# Designing a nanobody against dynein light chain roadblock

The target is dynein light chain roadblock from amniotes, a small subunit of the dynein motor complex.

Target sequence: QAEVEETLKRLQSQKGVQGIIVVNTEGIPIKSTMDNPTTTQYASLMHSFILKARSTVREIDPQNDLTFLRIRSKKNEIMVAPDKDYFLIVIQNPTE

The binder is a 112-residue nanobody with three variable loops, CDR1 to CDR3. Its residues are numbered sequentially rather than by an antibody scheme.

Starting design: EVQLVESGGGLVQAGGSLRLSCVASGITSRLLNMAWYRQPPGNERDWVATILLDQTYYADSVKGRFTVSRDNAKNTLYLQMNSLEPEDTATYYCWDFIRDIWGQGTLVTVSS

The predicted pose of the binder on its target:
């Protein structure tokens, strides 16, 4: 348990990583390297967004499923990936 | 439930290469948040490399020599180890650091 928290903090200290948030399937954050207001905001917004993205992918092709969502903006890149038990959110510096 | 099984360890001469495998069993793992650690004989476990989504990170001691990758079709995480040194001798473990699940380890011995 402590090793998990240390690992998340080490990853956040890596150049270019702004935050790491783990969110359960209902949109509730279960692990985060960011402060509570920021965590709550990302968790809520990204949970809603990824559910819509998943449904969009499935509507276009019912045999398909979303594996990865990347949102690139002026100030950051937000990467969201579902894994059966949770969504993994990584916020990093823009690559451009 | 996810289980992790490492393989590919063995004896190799300094300067040589090995590829370690970590096979995930269990229907839920996409290997999005995985790390490699190593434990040299009689020493503490040291961080080696991490893959987080599509990003990879390496300890300074292995940068440029080791590469982590995954093959989701095979549910397998890999550690390609090149230019091996005797100091790389250790038991190597893979770790799902969100689910907190460790593999059993695979021994790598690098002889001079």
């Amino acid at each position: 348990q402590a090793e998990v928290e240390e690992t998340l903090k080490r990853l956040q200290s890596q150049k270019g990583v702004q935050g790491i948030i783990v969110v359960n399937t209902e949109g509730i954050p279960i692990k985060s390297t960011m402060d509570n207001p920021t965590t709550t905001q990302y968790a809520s917004l990204m949970h809603s967004f990824i559910l819509k993205a998943r449904s969009t992918v499935r509507e276009i092709d019912p045999q398909n499923d979303l594996t990865f969502l990347r949102i690139r903006s002026k100030k950051n890149e937000i990467m969201v990936a579902p894994d059966k038990d949770y969504f993994l959110i990584v916020i990093q510096n823009p690559t451009e | 439930e996810v289980q992790l099984v490492e393989s590919g360890g063995g004896l190799v001469q300094a300067g040589g290469s090995l590829r370690l495998s970590c096979v995930a069993s269990g229907i839920t793992s996409r290997l999005l948040n995985m790390a490699w650690y190593r434990q040299p004989p009689g020493n503490e476990r040291d961080w080696v490399a991490t893959i987080l989504l599509d990003q990879t990170y390496y300890a300074d001691s292995v940068k440029g020599r080791f590469t982590v990758s995954r093959d989701n079709a095979k549910n397998t995480l890999y550690l390609q180890m090149n230019s091996l040194e005797p100091e790389d001798t250790a038991t190597y473990y893979c770790w799902d650091f969100i689910r907190d699940i460790w593999g059993q380890g695979t021994l790598v011995t690098v002889s001079s």

The site on the target spans a helix (Val4, Thr7, Arg10, Leu11), a largely nonpolar sheet surface (Ile20, Val22, Met79, Leu88, Val90) and a loop carrying Asp83 and Asp85. Every structure here, and every gain, loss or tie, is a computed estimate rather than a measurement.

## Round 1: Asp100Gln

With Asp100Gln in CDR3, predicted binding is much weaker. Asp100 hydrogen-bonds to the backbone of target Gln1 and rests against target Val4, whereas the neutral glutamine touches target Lys31 instead. The binder also loses hydrogen bonds from Asn33 to target Tyr86 and from Tyr37 to target Arg10, so the cost may be spread across the interface. Asp100 stays.

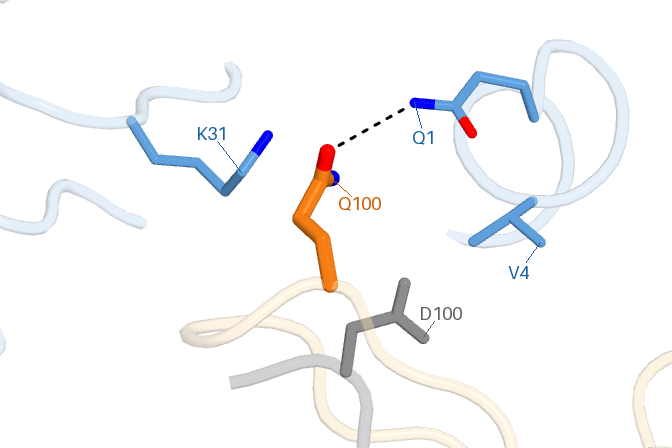
Asp100Gln near target Gln1, Val4 and Lys31, with the old side chain gray, the new one orange and target residues blue. Here and below, any dashes link polar atoms that lie close in one sampled model; the text follows the consensus of the predictions, so the two can differ.

## Round 2: Tyr57Leu

Tyr57Leu in CDR2 makes the nanobody more likely to bind, by the model. Tyrosine lies against target Leu11, Gln14 and Val17; leucine keeps the first two and trades Val17 for Arg10 and Lys15. Binder Leu52 now reaches target Leu11 too, suggesting that the smaller side chain lets CDR2 settle against the helix. This becomes the best design so far.

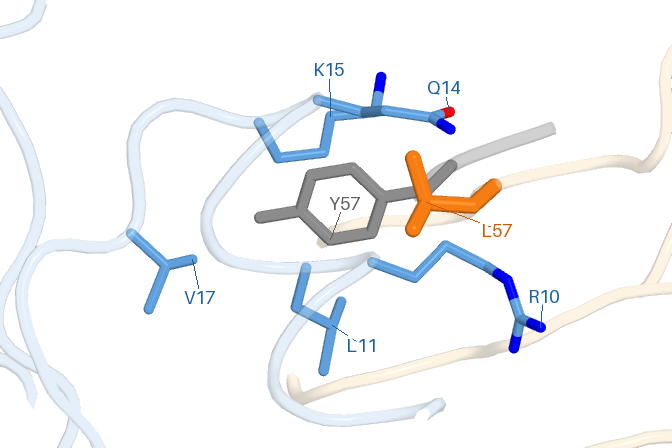
Tyr57Leu beside target Arg10, Leu11, Gln14, Lys15 and Val17.

## Round 3: Gln55Leu

Predicted binding is stronger with Gln55Leu, also in CDR2. Glutamine touches target Lys15 and hydrogen-bonds to target Gln92, while leucine gives up both to sit against target Val17. An exposed hydrogen bond competes with water, so covering a nonpolar side chain may be worth more. Leu55 is carried forward.

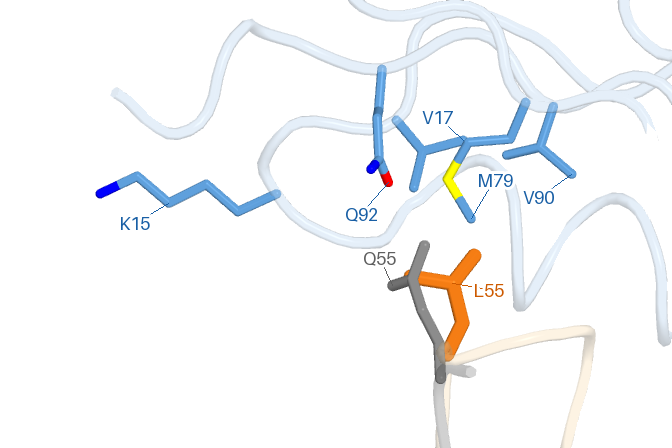
Gln55Leu among target Lys15, Val17 and Gln92.

## Round 4: Asp54Glu + Asp100Gln

Together, Asp54Glu + Asp100Gln give stronger predicted binding. In CDR2, the longer Glu54 preserves the salt bridge to target Arg70. Asp100 by now only grazes target Gln1 and Val4, and Gln100 makes proper contact with Val4. Binder Leu53 also gains target Ala81, and binder Thr56 forms a backbone hydrogen bond with target Gln14.

This round cannot divide the credit, but it shows that a mutation that is costly in one design can be part of a gain in another. Both are kept.

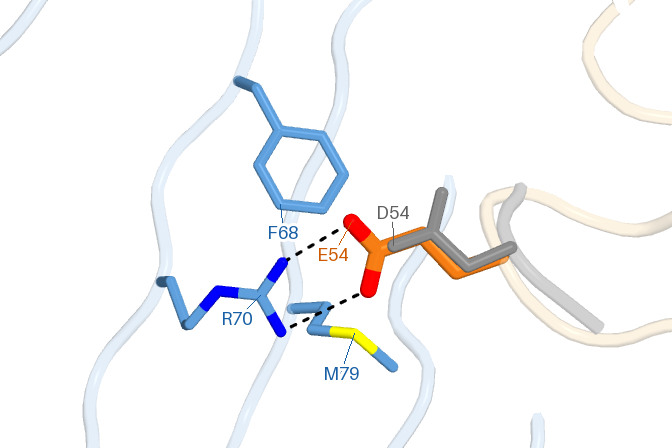
Asp54Glu, one of the paired mutations, near target Phe68, Arg70 and Met79.

## Round 5: Thr56Val

Thr56Val in CDR2 leaves predicted binding about the same. Valine has threonine's shape without its hydroxyl. The backbone hydrogen bond to target Gln14 fades to a marginal contact, so neither that bond nor the hydroxyl appears essential. Thr56 remains.

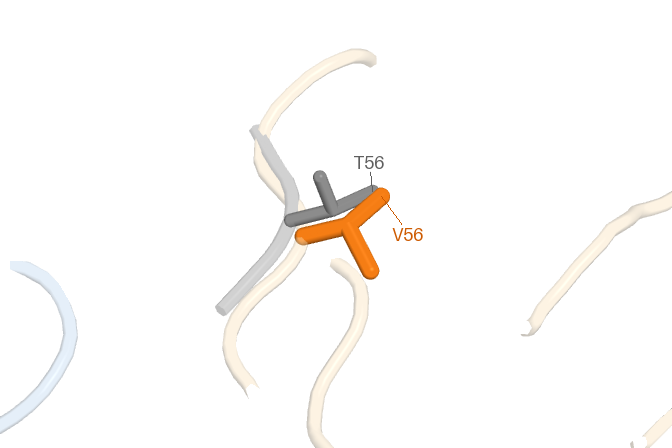
Thr56Val, with no target residue close enough to be drawn.

## Round 6: Phe97Leu

The model rates the nanobody much less likely to bind with Phe97Leu in CDR3. Phenylalanine covers target Thr7 and Leu11, while leucine touches Val4 and Thr7 and misses Leu11. Binder Thr50 loses that residue too, and binder Arg99 loses its hydrogen bond to target Tyr86. Being nonpolar is apparently not enough here; the ring's shape seems to matter. Phe97 stays.

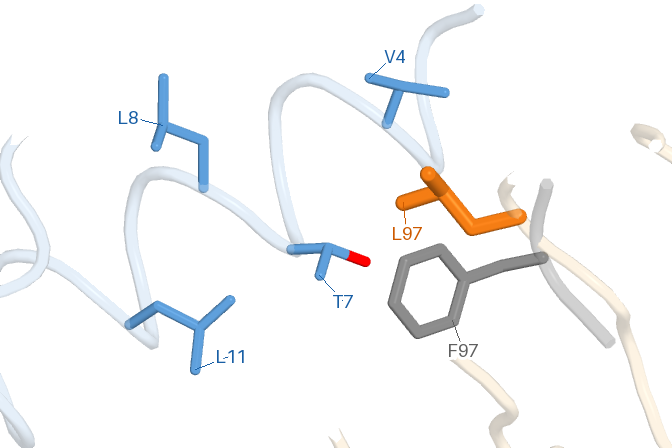
Phe97Leu against target Val4, Thr7, Leu8 and Leu11.

## Round 7: Glu54Asp

Restoring aspartate with Glu54Asp makes no real difference to predicted binding. Either acid forms the salt bridge with target Arg70. Because this undoes half of round 4 at little cost, that gain probably owes more to Gln100. The best design so far keeps Glu54.

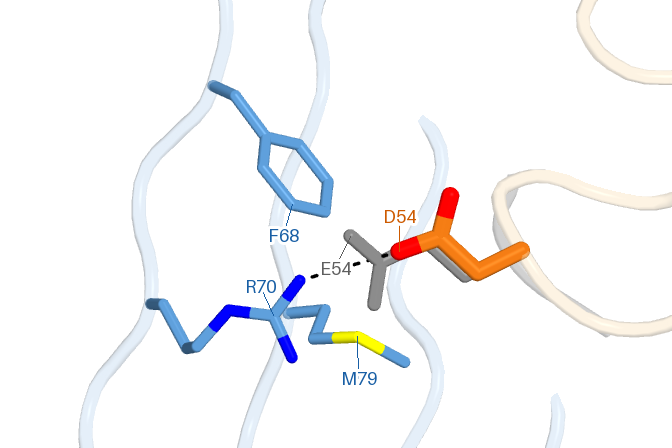
Glu54Asp near target Phe68, Arg70 and Met79.

## Round 8: Phe97Tyr

Phe97Tyr makes predicted binding much weaker. Although only a hydroxyl is added, the ring leaves target Thr7 and Leu11 for Leu8, and the nanobody shifts position, breaking the bond from binder Asn33 to target Tyr86. Together with round 6, this suggests a close fit around phenylalanine, with little room for an extra polar group. The mutation is dropped.

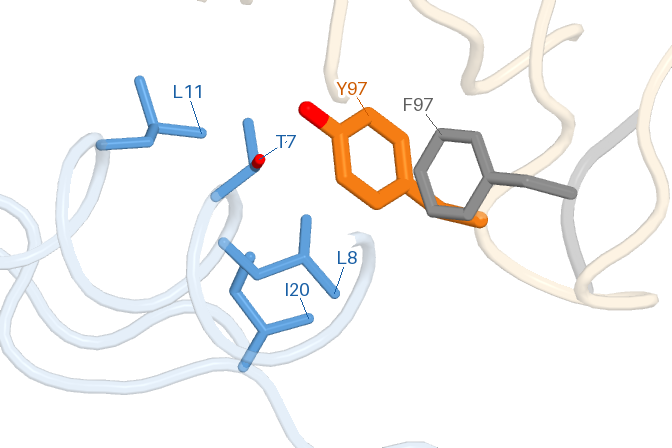
Phe97Tyr among target Thr7, Leu8, Leu11 and Ile20.

## Round 9: Leu52Asp

With Leu52Asp in CDR2, the nanobody is far less likely to bind, by the model. Leucine nestles among target Leu11, Ile20, Leu88 and Val90. The variant has no reliable placement, so its contacts cannot be read. Burying a charge among these nonpolar residues would strip away its water without offering a partner, a likely cause. Leu52 is retained.

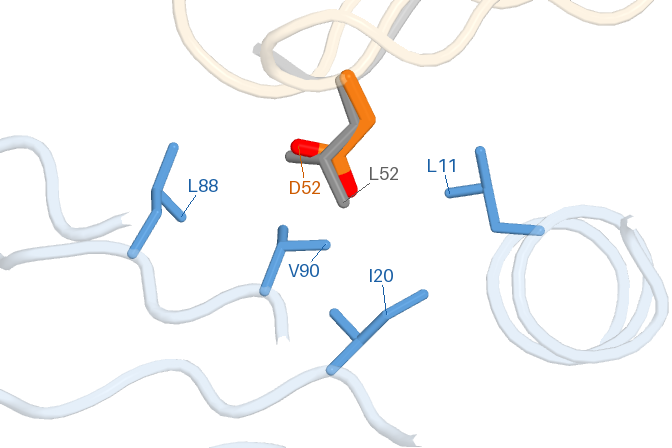
Leu52Asp laid onto the earlier design's pose, near target Leu11, Ile20, Leu88 and Val90.

## Round 10: Leu55Phe

Predicted binding is much weaker after Leu55Phe. The ring keeps leucine's contact with target Val17 and adds Leu11, Met79 and Val90. However, binder Leu52 loses target Ile20, binder Thr50 loses target Leu11, and binder Leu32 loses target Leu88. The bulkier residue may win its contacts by displacing other parts of the binder. Leu55 stays.

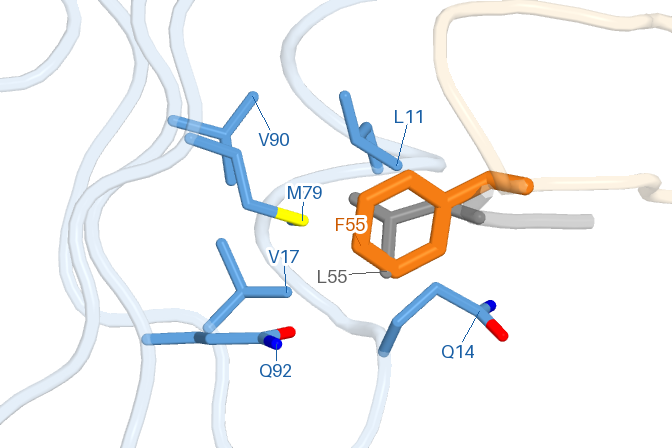
Leu55Phe among target Leu11, Val17, Met79 and Val90.

## Round 11: Arg30Ser + Leu53Val

The pair Arg30Ser + Leu53Val yields weaker predicted binding. In CDR1, Arg30 hydrogen-bonds to the backbone of target Thr67 and Pro82, while the short serine bonds only to target Asp83. In CDR2, Val53 keeps target Ala81 and Leu88 and adds Met79, but loses leucine's contacts with Phe68 and Val90. Either shortening could be responsible, and neither is adopted.

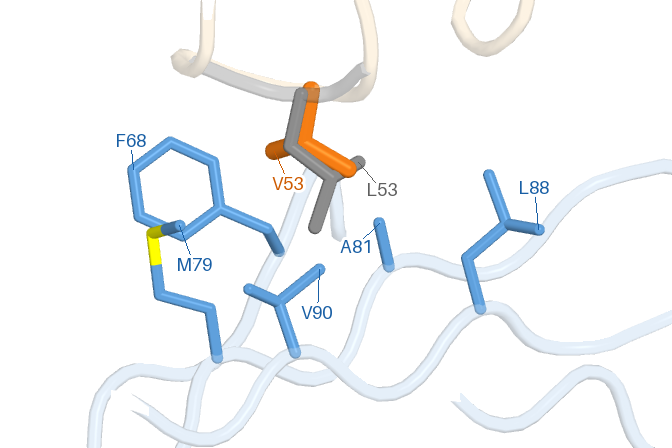
Leu53Val, one of the paired mutations, over target Phe68, Met79, Ala81, Leu88 and Val90.

## Round 12: Leu53Ser

Leu53Ser leaves the nanobody much less likely to bind, by the model. Where leucine covers target Phe68, Ala81, Leu88 and Val90, serine only brushes Phe68, Met79 and Val90. Binder Arg30 also loses its bond to target Pro82. A small polar residue probably leaves this nonpolar patch underfilled, and the best design so far is unchanged.

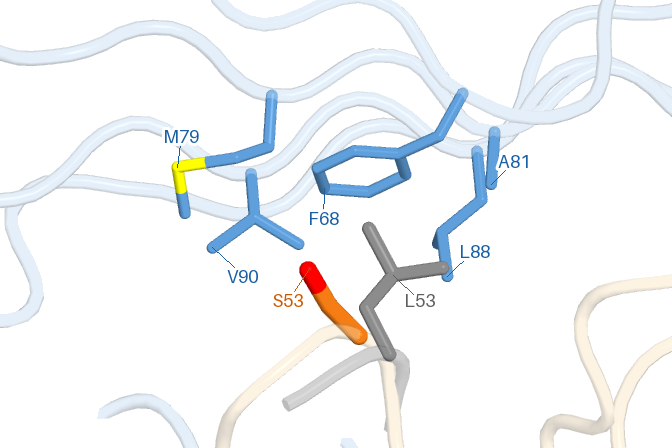
Leu53Ser above target Phe68, Met79, Ala81, Leu88 and Val90.

## Round 13: Leu53Lys

For Leu53Lys, predicted binding is much weaker. The model cannot settle on a position for this variant. Lysine has length but ends in a charge, which would suit leucine's nonpolar surroundings poorly. All the substitutions at 53 are consistent with a need for both enough bulk and nonpolar character. Leu53 remains.

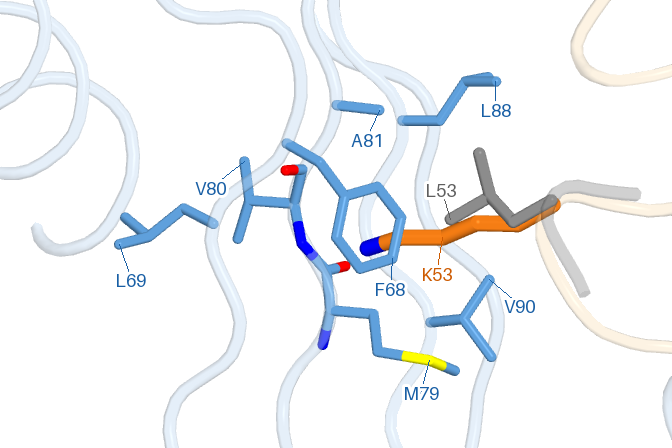
Leu53Lys laid onto the earlier design's pose, near target Phe68, Met79, Ala81, Leu88 and Val90.

## Round 14: Asn33Leu

Asn33Leu in CDR1 gives much weaker predicted binding. Asparagine lies against target Tyr86 and hydrogen-bonds to it. The similarly sized leucine cannot make that side-chain bond and only skims target Thr7, Leu11 and Ile20, while binder Leu52 loses target Ile20 and Leu88. Asn33 may help align the nonpolar contacts around it, and it stays.

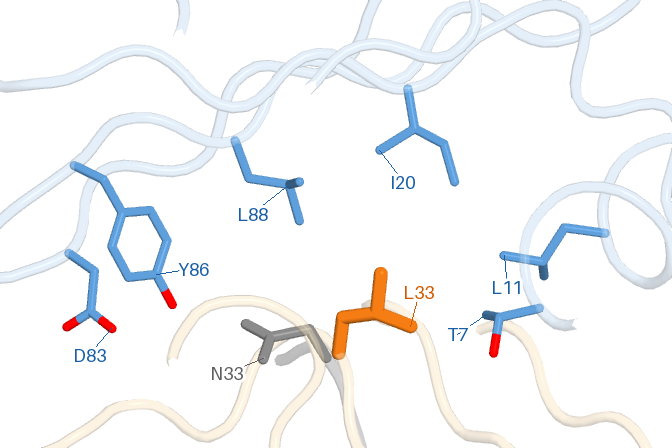
Asn33Leu near target Thr7, Leu11, Ile20, Tyr86 and Leu88.

## Round 15: Ile27His + Glu54Pro

By the model, Ile27His + Glu54Pro is less likely to bind. In CDR1, Ile27 hardly reaches target Lys84 and Asp85, whereas histidine hydrogen-bonds to Lys84. Pro54 exchanges the salt bridge with target Arg70 for contacts with Met79 and Val90, and binder Leu53 loses target Ala81, Leu88 and Val90. Proline's rigid backbone may reshape CDR2, but the two effects cannot be separated. Neither mutation is kept.

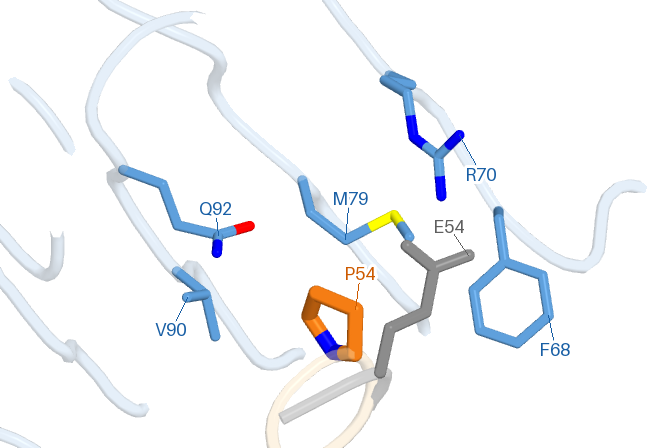
Glu54Pro, one of the paired mutations, near target Arg70, Met79 and Val90.

## Round 16: Ile27Met

Predicted binding is essentially unchanged by Ile27Met. Methionine turns isoleucine's glancing contact with target Lys84 into a fuller one, while binder Leu53 loses target Ala81. Position 27 seems too peripheral for this swap to count, and Ile27 stays.

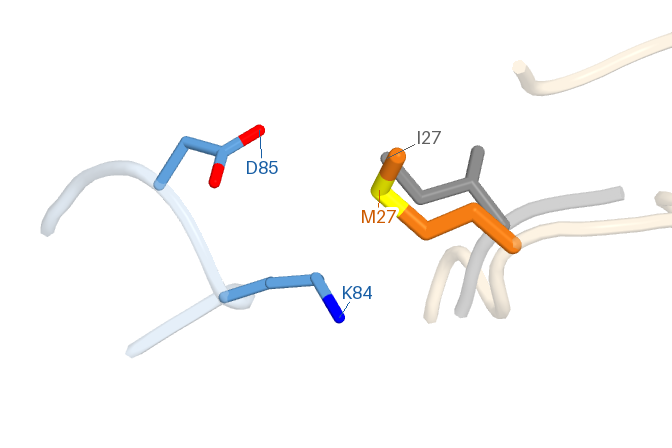
Ile27Met beside target Lys84 and Asp85.

## The resulting design

The best design overall comes from round 4 and carries Asp54Glu + Gln55Leu + Tyr57Leu + Asp100Gln. Its predicted binding is much stronger than that of the starting design, and the model is confident in its interface.

Final design: EVQLVESGGGLVQAGGSLRLSCVASGITSRLLNMAWYRQPPGNERDWVATILLELTLYADSVKGRFTVSRDNAKNTLYLQMNSLEPEDTATYYCWDFIRQIWGQGTLVTVSS

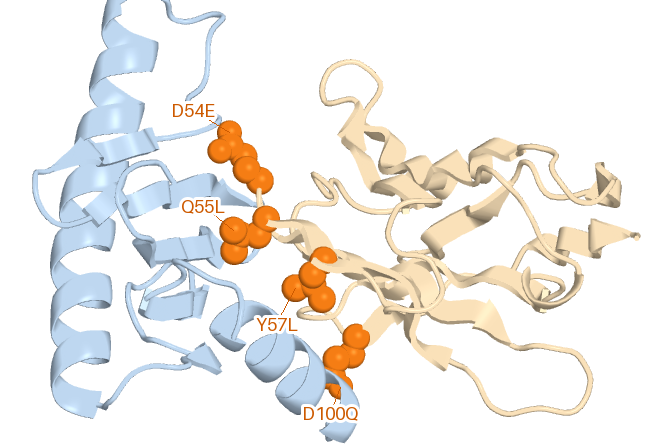
The whole final complex, with the target pale blue, the binder pale orange and side chains that differ from the start as orange spheres.

## What this target wants

The predictions favor a closely fitted nonpolar center. Binder Leu52 and Leu53 cover the target's sheet around Leu88 and Val90, and binder Phe97 covers target Thr7 and Leu11. Leucine also suits binder position 55, against target Val17, and position 57, against the helix.

Around this center, the predictions favor specific polar partners, most clearly binder Asn33 for target Tyr86. Either acid at binder position 54 pairs with target Arg70. Binder Arg30 bonds to the target's backbone and binder Arg99 pairs with target Asp83 and Asp85, though neither arginine is tested alone. Glutamine at binder position 100 is favored only alongside the revised CDR2, while positions 27 and 56 tolerate conservative changes.

In the binder, the predictions argue against charge at 52 or 53, a small polar residue at 53, a bulky ring at 55, leucine at 33, and even close relatives of phenylalanine at 97. A mutation's new contacts are best judged together with those its neighbors lose.